# Shaping a nanobody against a PTS transporter subunit

The target is the PTS lactose/cellobiose transporter subunit IIA from Collinsella.

Target sequence: MDKRAQRCLVALAQQQKGYCTMTPDEELQVFKLISTAGTAKSAYMEAIKHAKDGRADKSPALIADGDANFLESHDVHLEMISSAAQGVNAPASLIQVHAEDQLMATEVTKAFARELVDLYRMIDAMQNRIDELEKKVNAA

Starting nanobody, numbered sequentially rather than by an antibody scheme: QVQLVESGGGLVQAGGSLRLSCAASGSSISDYNIGWYRQAPGKQRELVAAIASSGRISYADSVKGRFTLSRDNAKNTVYLQMNSLKPEDTAVYYCNVIWQGGYWGQGTQVTVSS

Here is the predicted structure of the unmutated complex.
């Protein structure tokens, strides 16, 4: 049984509600999840923007930076899940719900970043082919 | 929309102290969860201290007992008092809202010499 959940059950039975709140260390973990997921999301968005602006060669480094931050956020999230899975359901706070939403939004952004960078590379290649064909037609 | 500006960095000898400021404009700083982050050369940015909008404060293990975070609502400013500084505390320090992530100011350089 999760020690936090056990303390919460005992406190409720004794009408002592202070044991049901997150500890400062647990709250810091939630803040770490928000921060690392958000940093990953911004790196992915920047990779997309570079590809859109014709600088797709800069996108792989930004995706790698996003992946590193996403991995850290995933590790923090796994620790949080492991704690909850050991015991009785504790009430979720709004900031915990926000952290989960941020992680999911980042995961979706990660998937779109790869697809959009590939799409912009394809568009650039098609534009180059059109330019070469127009040059041949005009030379004729 | 709240704007945050870091200040107070500098060069200090090991064992010394420094106080960083995070001044807010555009909104009340007490409406937000605020984090202090640092980034050393070649390392990822890490959260070292946080103050929730409720006023609850938390610290990373690496700085507990040495760093003290406080908020002055009248000055719309959060402070990070750094004592017993070590060379490993050398980094660019940033403050940011703990909600969106990803957008960072210039930060303030802290350099701790041995």
């Amino acid at each position: 049984m999760d020690k936090r959940a056990q303390r919460c059950l005992v406190a409720l039975a004794q009408q002592q509600k202070g044991y049901c709140t997150m500890t400062p260390d647990e709250e810091l973990q939630v803040f770490k999840l928000i921060s690392t997921a958000g940093t990953a999301k911004s790196a992915y968005m920047e990779a997309i923007k570079h590809a859109k602006d014709g600088r797709a060669d800069k996108s792989p480094a930004l995706i790698a930076d996003g992946d590193a931050n996403f991995l850290e956020s995933h590790d923090v999230h796994l620790e949080m899940i492991s704690s909850a899975a050991q015991g009785v359901n504790a009430p979720a706070s709004l900031i915990q719900v926000h952290a989960e939403d941020q992680l999911m939004a980042t995961e979706v952004t990660k998937a779109f970043a790869r697809e959009l960078v590939d799409l912009y590379r394809m568009i650039d290649a098609m534009q180059n082919r059109i330019d070469e064909l127009e040059k041949k037609v005009n030379a004729a | 929309q709240v704007q945050l500006v870091e200040s107070g960095g500098g060069l200090v000898q090991a064992g010394g102290s420094l106080r960083l400021s995070c001044a807010a404009s555009g909104s009340s700083i007490s409406d937000y969860n605020i984090g202090w982050y640092r980034q050393a050369p070649g390392k990822q940015r890490e959260l070292v201290a946080a103050i929730a909008s409720s006023g609850r404060i938390s610290y990373a293990d690496s700085v507990k007992g040495r760093f003290t975070l406080s908020r002055d609502n009248a000055k719309n400013t959060v402070y990070l008092q750094m004592n017993s500084l070590k060379p490993e505390d050398t980094a660019v320090y940033y403050c940011n809202v703990i909600w969106q992530g990803g957008y960072w100011g210039q930060g303030t350089q802290v350099t701790v010499s041995s």

All structures and outcomes here are computed predictions, and real binding may differ.

## CDR2 and CDR3

What happens to the starting nanobody with S58A in CDR2 and G102S in CDR3? It is predicted to bind more weakly. Binder S58 rests against target P24 and L28, and alanine removes its hydroxyl. Binder G102 grazes target G38, T39 and S42, where serine adds a side chain and restricts the backbone. The variant has no reliable placement on the target, so its new contacts are unknown. The starting design remains the parent sequence, the best so far and the base for the next step.

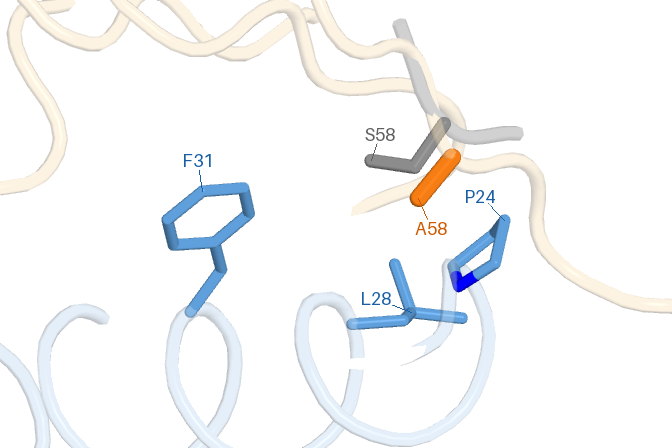
Binder S58A near target P24, L28 and F31, with the old side chain gray, the new one orange and target residues blue. Here and below, any dashes link polar atoms that lie close in one sampled model; the text goes by what most predictions agree on, which may be fewer bonds.

How do two hydrophobic replacements fare, S58V in CDR2 and I98L in CDR3? The modelled interaction gets weaker. Valine might seem a natural partner for target P24 and L28, but it is bulkier than serine. Leucine shifts the branch point of binder I98, which lies against target F31 and I34. Shape may matter as much as hydrophobicity, although the uncertain pose leaves this an inference.

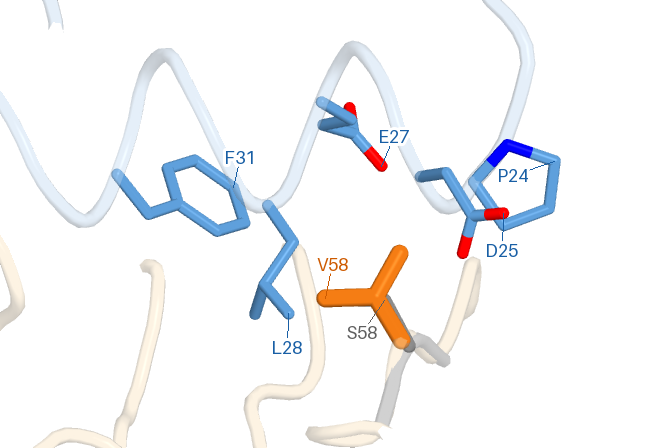
Binder S58V, overlaid on the parent's pose, near target P24, L28 and F31.

What if serines enter both loops, through A52S and G102S? This pair is predicted to weaken binding. Binder A52, in CDR2, only brushes target E27 and F31, and binder G102 is similarly peripheral. Hydroxyls could find polar partners at either site, but no dependable pose emerges to show any. G102S has now appeared in two rejected pairs, which is suggestive without isolating it.

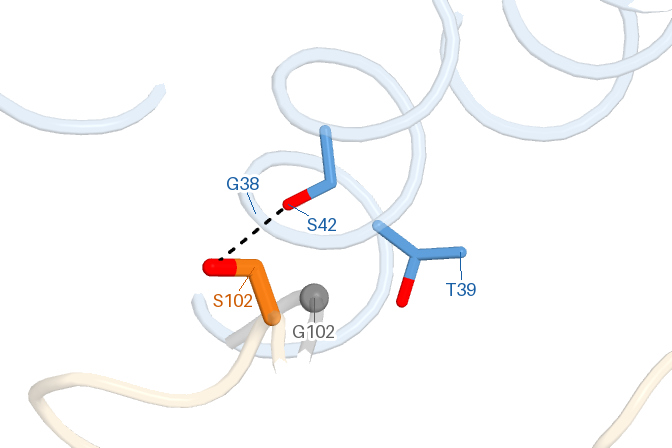
Binder G102S beside target G38, T39 and S42.

What comes of shrinking two large side chains, with R56H in CDR2 and W99A in CDR3? The nanobody is predicted to bind more weakly. Binder R56 hydrogen-bonds to the backbone of target M22, which the shorter histidine may not reach. Binder W99 leans on target H98 and makes backbone hydrogen bonds to target H98 and Q102. Alanine removes its ring, but the variant cannot be placed well enough to tell which contacts survive.

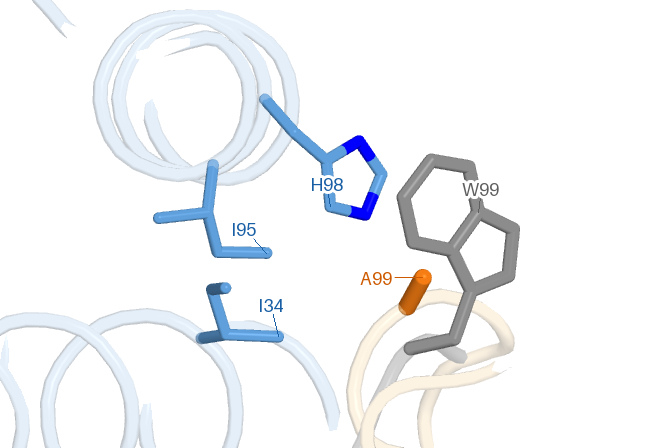
Binder W99A with target I34, I95 and H98.

Does it matter where CDR2 carries a hydroxyl, as when A52S adds one and S58A removes another? Together they are predicted to weaken binding. The polar group leaves the neighborhood of target P24 and L28 and appears at a position near target E27 and F31. With the resulting complex uncertain, the contacts cannot say which half of the exchange matters.

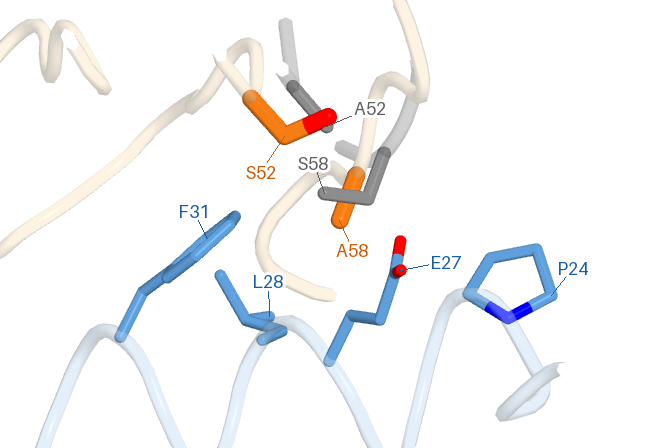
Binder S58A and A52S among target P24, E27, L28 and F31.

How does CDR2 respond to A52K together with Y59F? The modelled interaction becomes weaker. Lysine could in principle pair with target E27, but it also brings length and charge close to the ring of target F31. Binder Y59 has only a glancing contact with target L28, and phenylalanine removes its hydroxyl. No trustworthy pose supports a new salt bridge, so a nearby opposite charge is no guarantee of a gain.

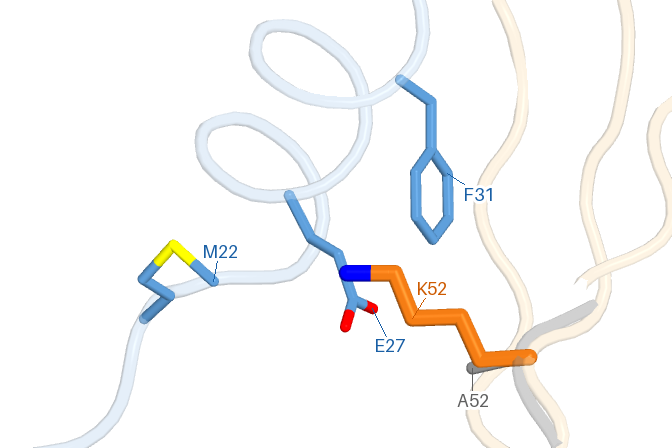
Binder A52K, superimposed on the parent's pose, near target M22, E27 and F31.

## CDR1 and CDR2 around target F31

What follows from N33K in CDR1 combined with A52G in CDR2? The variant is predicted to bind more weakly. In the parent sequence, binder N33 sits against target F31, as do binder L47, A50 and I98. Lysine puts a charge into this largely nonpolar cluster, while glycine removes a nearby methyl group and loosens the backbone. Either could disturb the fit, though the new arrangement is unresolved.

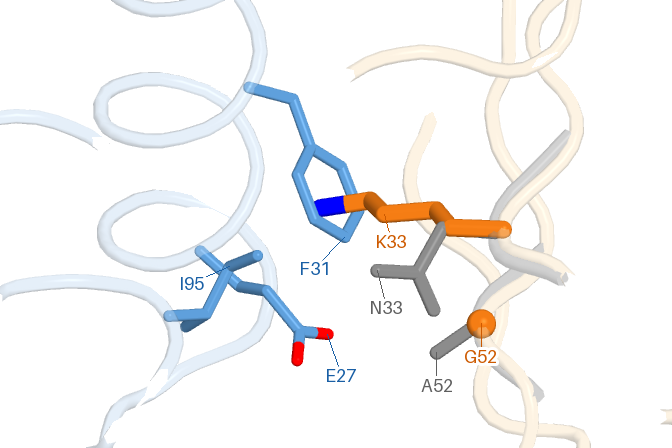
Binder N33K and A52G, laid over the parent's pose, with target E27, F31 and I95.

## The loop edges and CDR3 tip

What is the effect of reversing a CDR2 charge with R56E while adding a ring to CDR3 with G101F? These mutations are predicted to weaken binding. Glutamate cannot donate the hydrogen bond that arginine offers the backbone of target M22, and it may be repelled by target E27. Binder G101 skims target G38 and Q102, where phenylalanine may lack room. Both explanations are tentative because the variant has no clear pose.

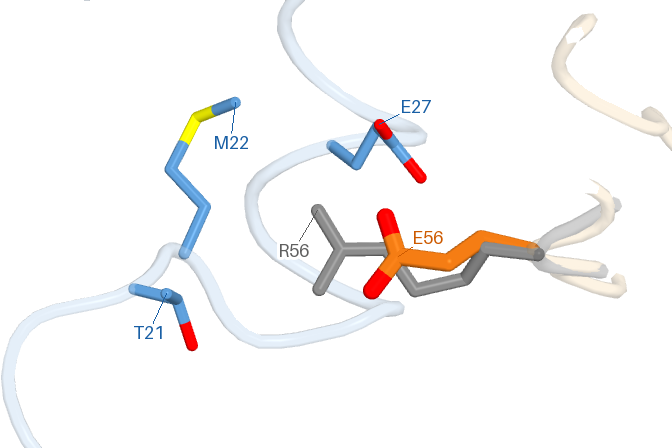
Binder R56E, placed on the parent's pose, near target T21, M22 and E27.

And what of I57Y in CDR2 paired with G101K in CDR3? The modelled interaction gets weaker. Binder I57 makes only light contact with target P24, and no reliable structure shows tyrosine adding more. Lysine, like phenylalanine before it, replaces binder G101 with something much larger. That position may need smallness or flexibility, but neither replacement is tested alone.

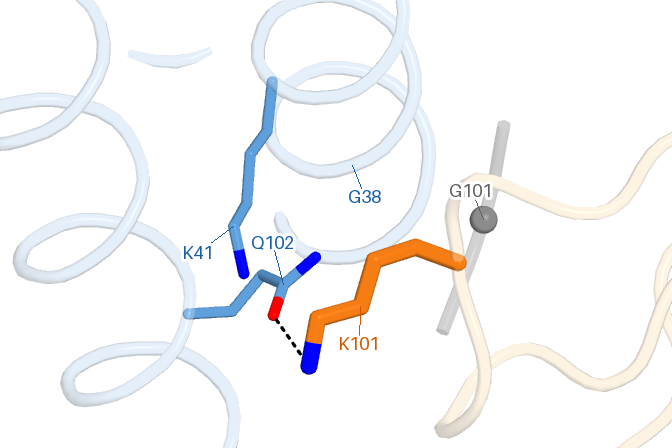
Binder G101K near target G38, K41 and Q102.

Where does a longer polar side chain in CDR2, S58Q, lead when joined by G102S? This design is predicted to bind more weakly. Glutamine retains hydrogen-bonding ability but needs more space than serine beside target P24 and L28. Crowding is plausible, yet the pose is doubtful, and G102S could equally be responsible. The parent sequence is still the starting nanobody.

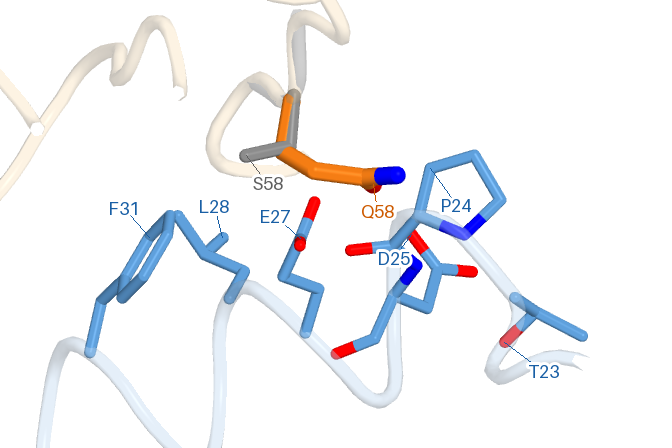
Binder S58Q, overlaid on the parent's pose, with target residues including P24, E27 and L28.

What happens when both mutations fall in CDR3, as W99D and G102A? The nanobody is predicted to bind far more tightly, and it becomes the parent sequence. Binder W99's packing on target H98 and its backbone hydrogen bonds give way to light contacts between D99 and target I34 and H98. Binder A102 grazes only target S42, where glycine also brushed G38 and T39.

These sparser contacts do not explain so large a gain. Aspartate may suit the neighboring histidine, or alanine may steady the loop without adding a polar group. The two arrive together, so neither can take the credit.

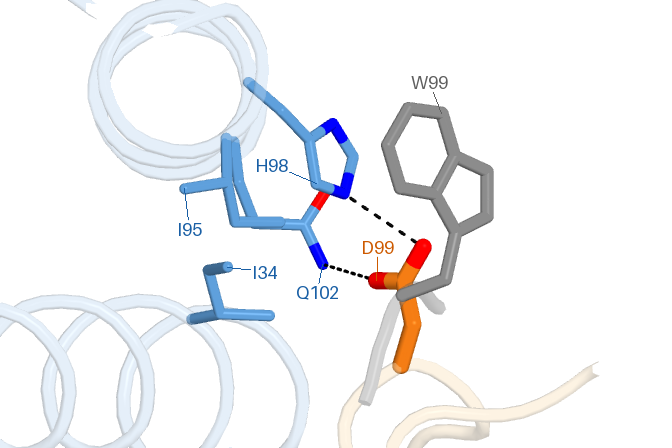
Binder W99D with target I34, I95, H98 and Q102.

## Small side chains beside the target helices

With D99 in place, what do S58A and A102S do? The modelled interaction gets much weaker. Binder position 58 again loses its hydroxyl beside target P24 and L28, while position 102 gains one near target S42. The variant can no longer be placed with confidence. The same two replacement residues were unfavorable in the first step, so D99 does not make them acceptable.

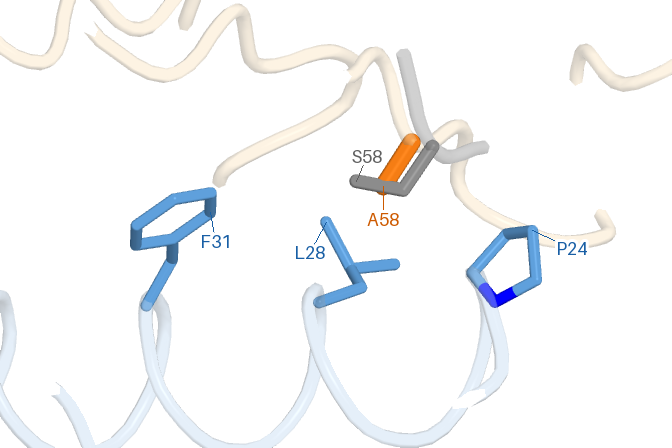
Binder S58A beside target P24, L28 and F31.

How does the earlier combination of A52S and S58A fare on this parent sequence? It is predicted to weaken binding greatly. Binder A52 now sits firmly against target F31, and binder S58 still meets target P24 and L28. Both mutations therefore alter packing residues, and without a dependable new pose the loss cannot be assigned to either.

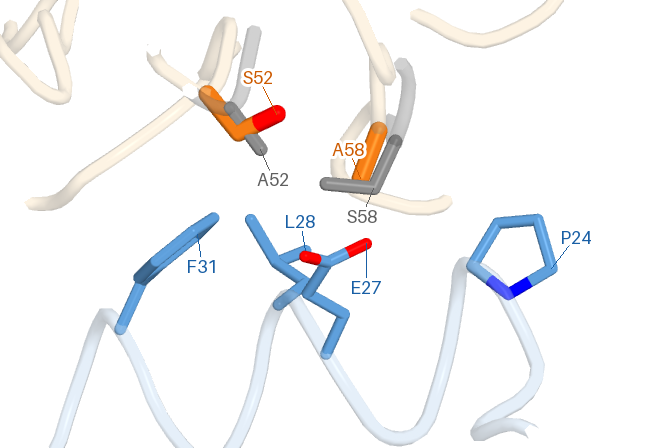
Binder S58A and A52S near target P24, E27, L28 and F31.

What if A52S is paired instead with Q100N in CDR3? The result is predicted to bind more tightly, and both mutations join the parent sequence. Binder S52 only brushes target E27 and F31, whereas alanine lay closely against F31. Binder position 100 has no lasting target contact before or after, and binder R56 loses its packing against target T23.

The contacts offer no clear reason for the gain. Still, A52S is evidently acceptable in this company, which casts suspicion on S58A in the previous step.

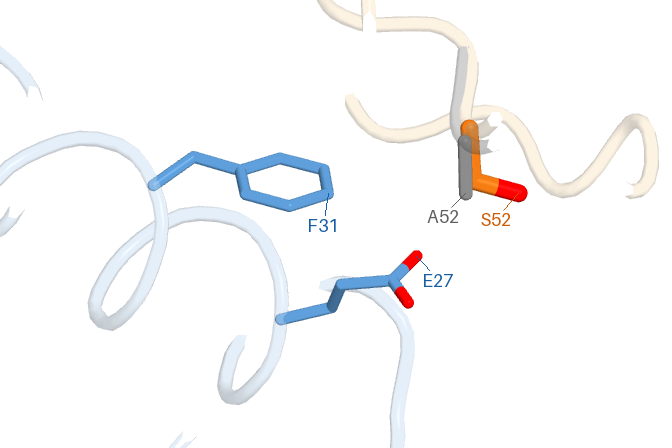
Binder A52S beside target E27 and F31.

What results from trimming the binder's own I34, in CDR1, with I34V alongside S58A? The modelled interaction gets weaker, so neither mutation is kept. Binder position 34 makes no steady contact with the target in either form, and A58 rests on target P24 and L28 just as serine does. The contacts leave the loss unexplained, though either mutation might alter how the nanobody supports its loops.

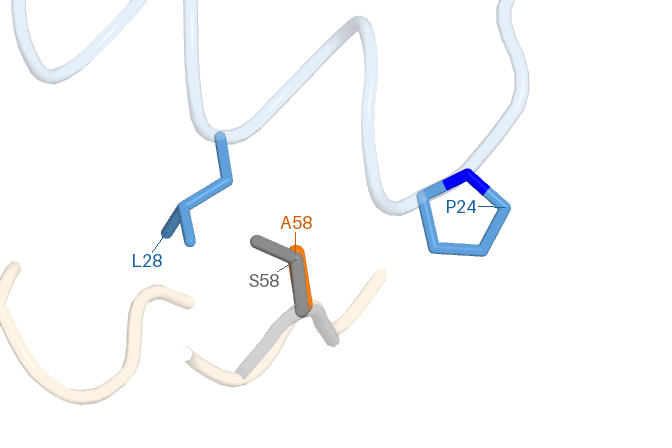
Binder S58A with target P24 and L28.

How does the parent sequence respond to S58A with I98Q in CDR3? The variant is predicted to bind far more weakly. Binder I98 lies against target F31 and I34, a hydrophobic surface that offers little to glutamine's amide. No convincing pose remains. The drop exceeds that of the previous step, which shares S58A, suggesting that polarity at position 98 is costly.

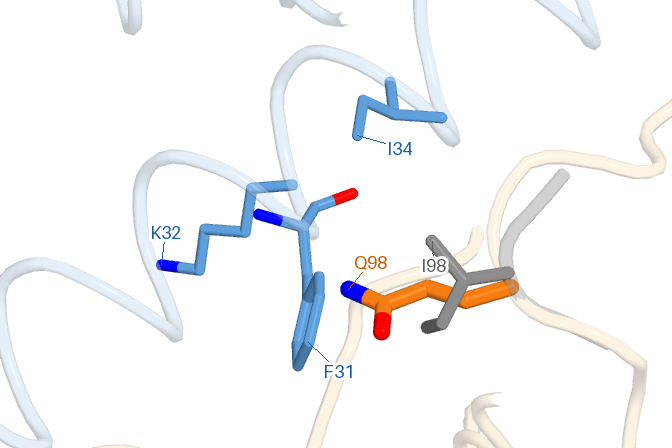
Binder I98Q, superimposed on the parent's pose, near target F31, K32 and I34.

## The whole interface

The best design carries A52S, W99D, Q100N and G102A. It is predicted to bind far more tightly than the starting nanobody, with moderate confidence in the modelled interface.

Final sequence: QVQLVESGGGLVQAGGSLRLSCAASGSSISDYNIGWYRQAPGKQRELVAAISSSGRISYADSVKGRFTLSRDNAKNTVYLQMNSLKPEDTAVYYCNVIDNGAYWGQGTQVTVSS

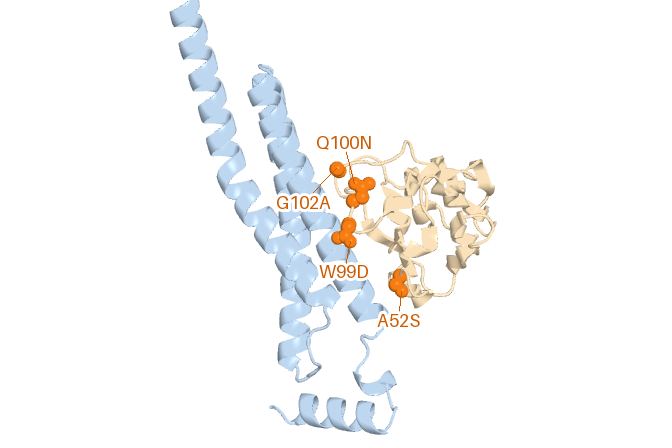
The final complex, with the target pale blue, the binder pale orange and side chains that differ from the start as orange spheres.

The predictions favor a largely nonpolar cradle for target F31, formed by binder N33, L47, A50 and I98. L47 also covers target L28 and K32, while I98 reaches target I34. Other framework residues contribute: binder Y37 hydrogen-bonds to target S35, and binder Q44 rests on target A68.

Around this center, the favored design offers complementary polar groups. Binder R56 and K64 form salt bridges with target E27 and D25, respectively. Binder D99, only loosely engaged when introduced, hydrogen-bonds to and lies against target H98 in the final model. Binder D61 remains near the like charge of target D25, a possible liability that no step tests.

For the binder's loops, the predictions favor serine at 58, isoleucine at 98 and glycine at 101, with D99 and A102 as one pair and S52 and N100 as another. They disfavor combinations that put lysine beside target F31, replace binder R56, S58 or I98, add bulk at 101 or place serine at 102. Because every step changes two residues, these preferences are firmer for the pairs than for any single mutation.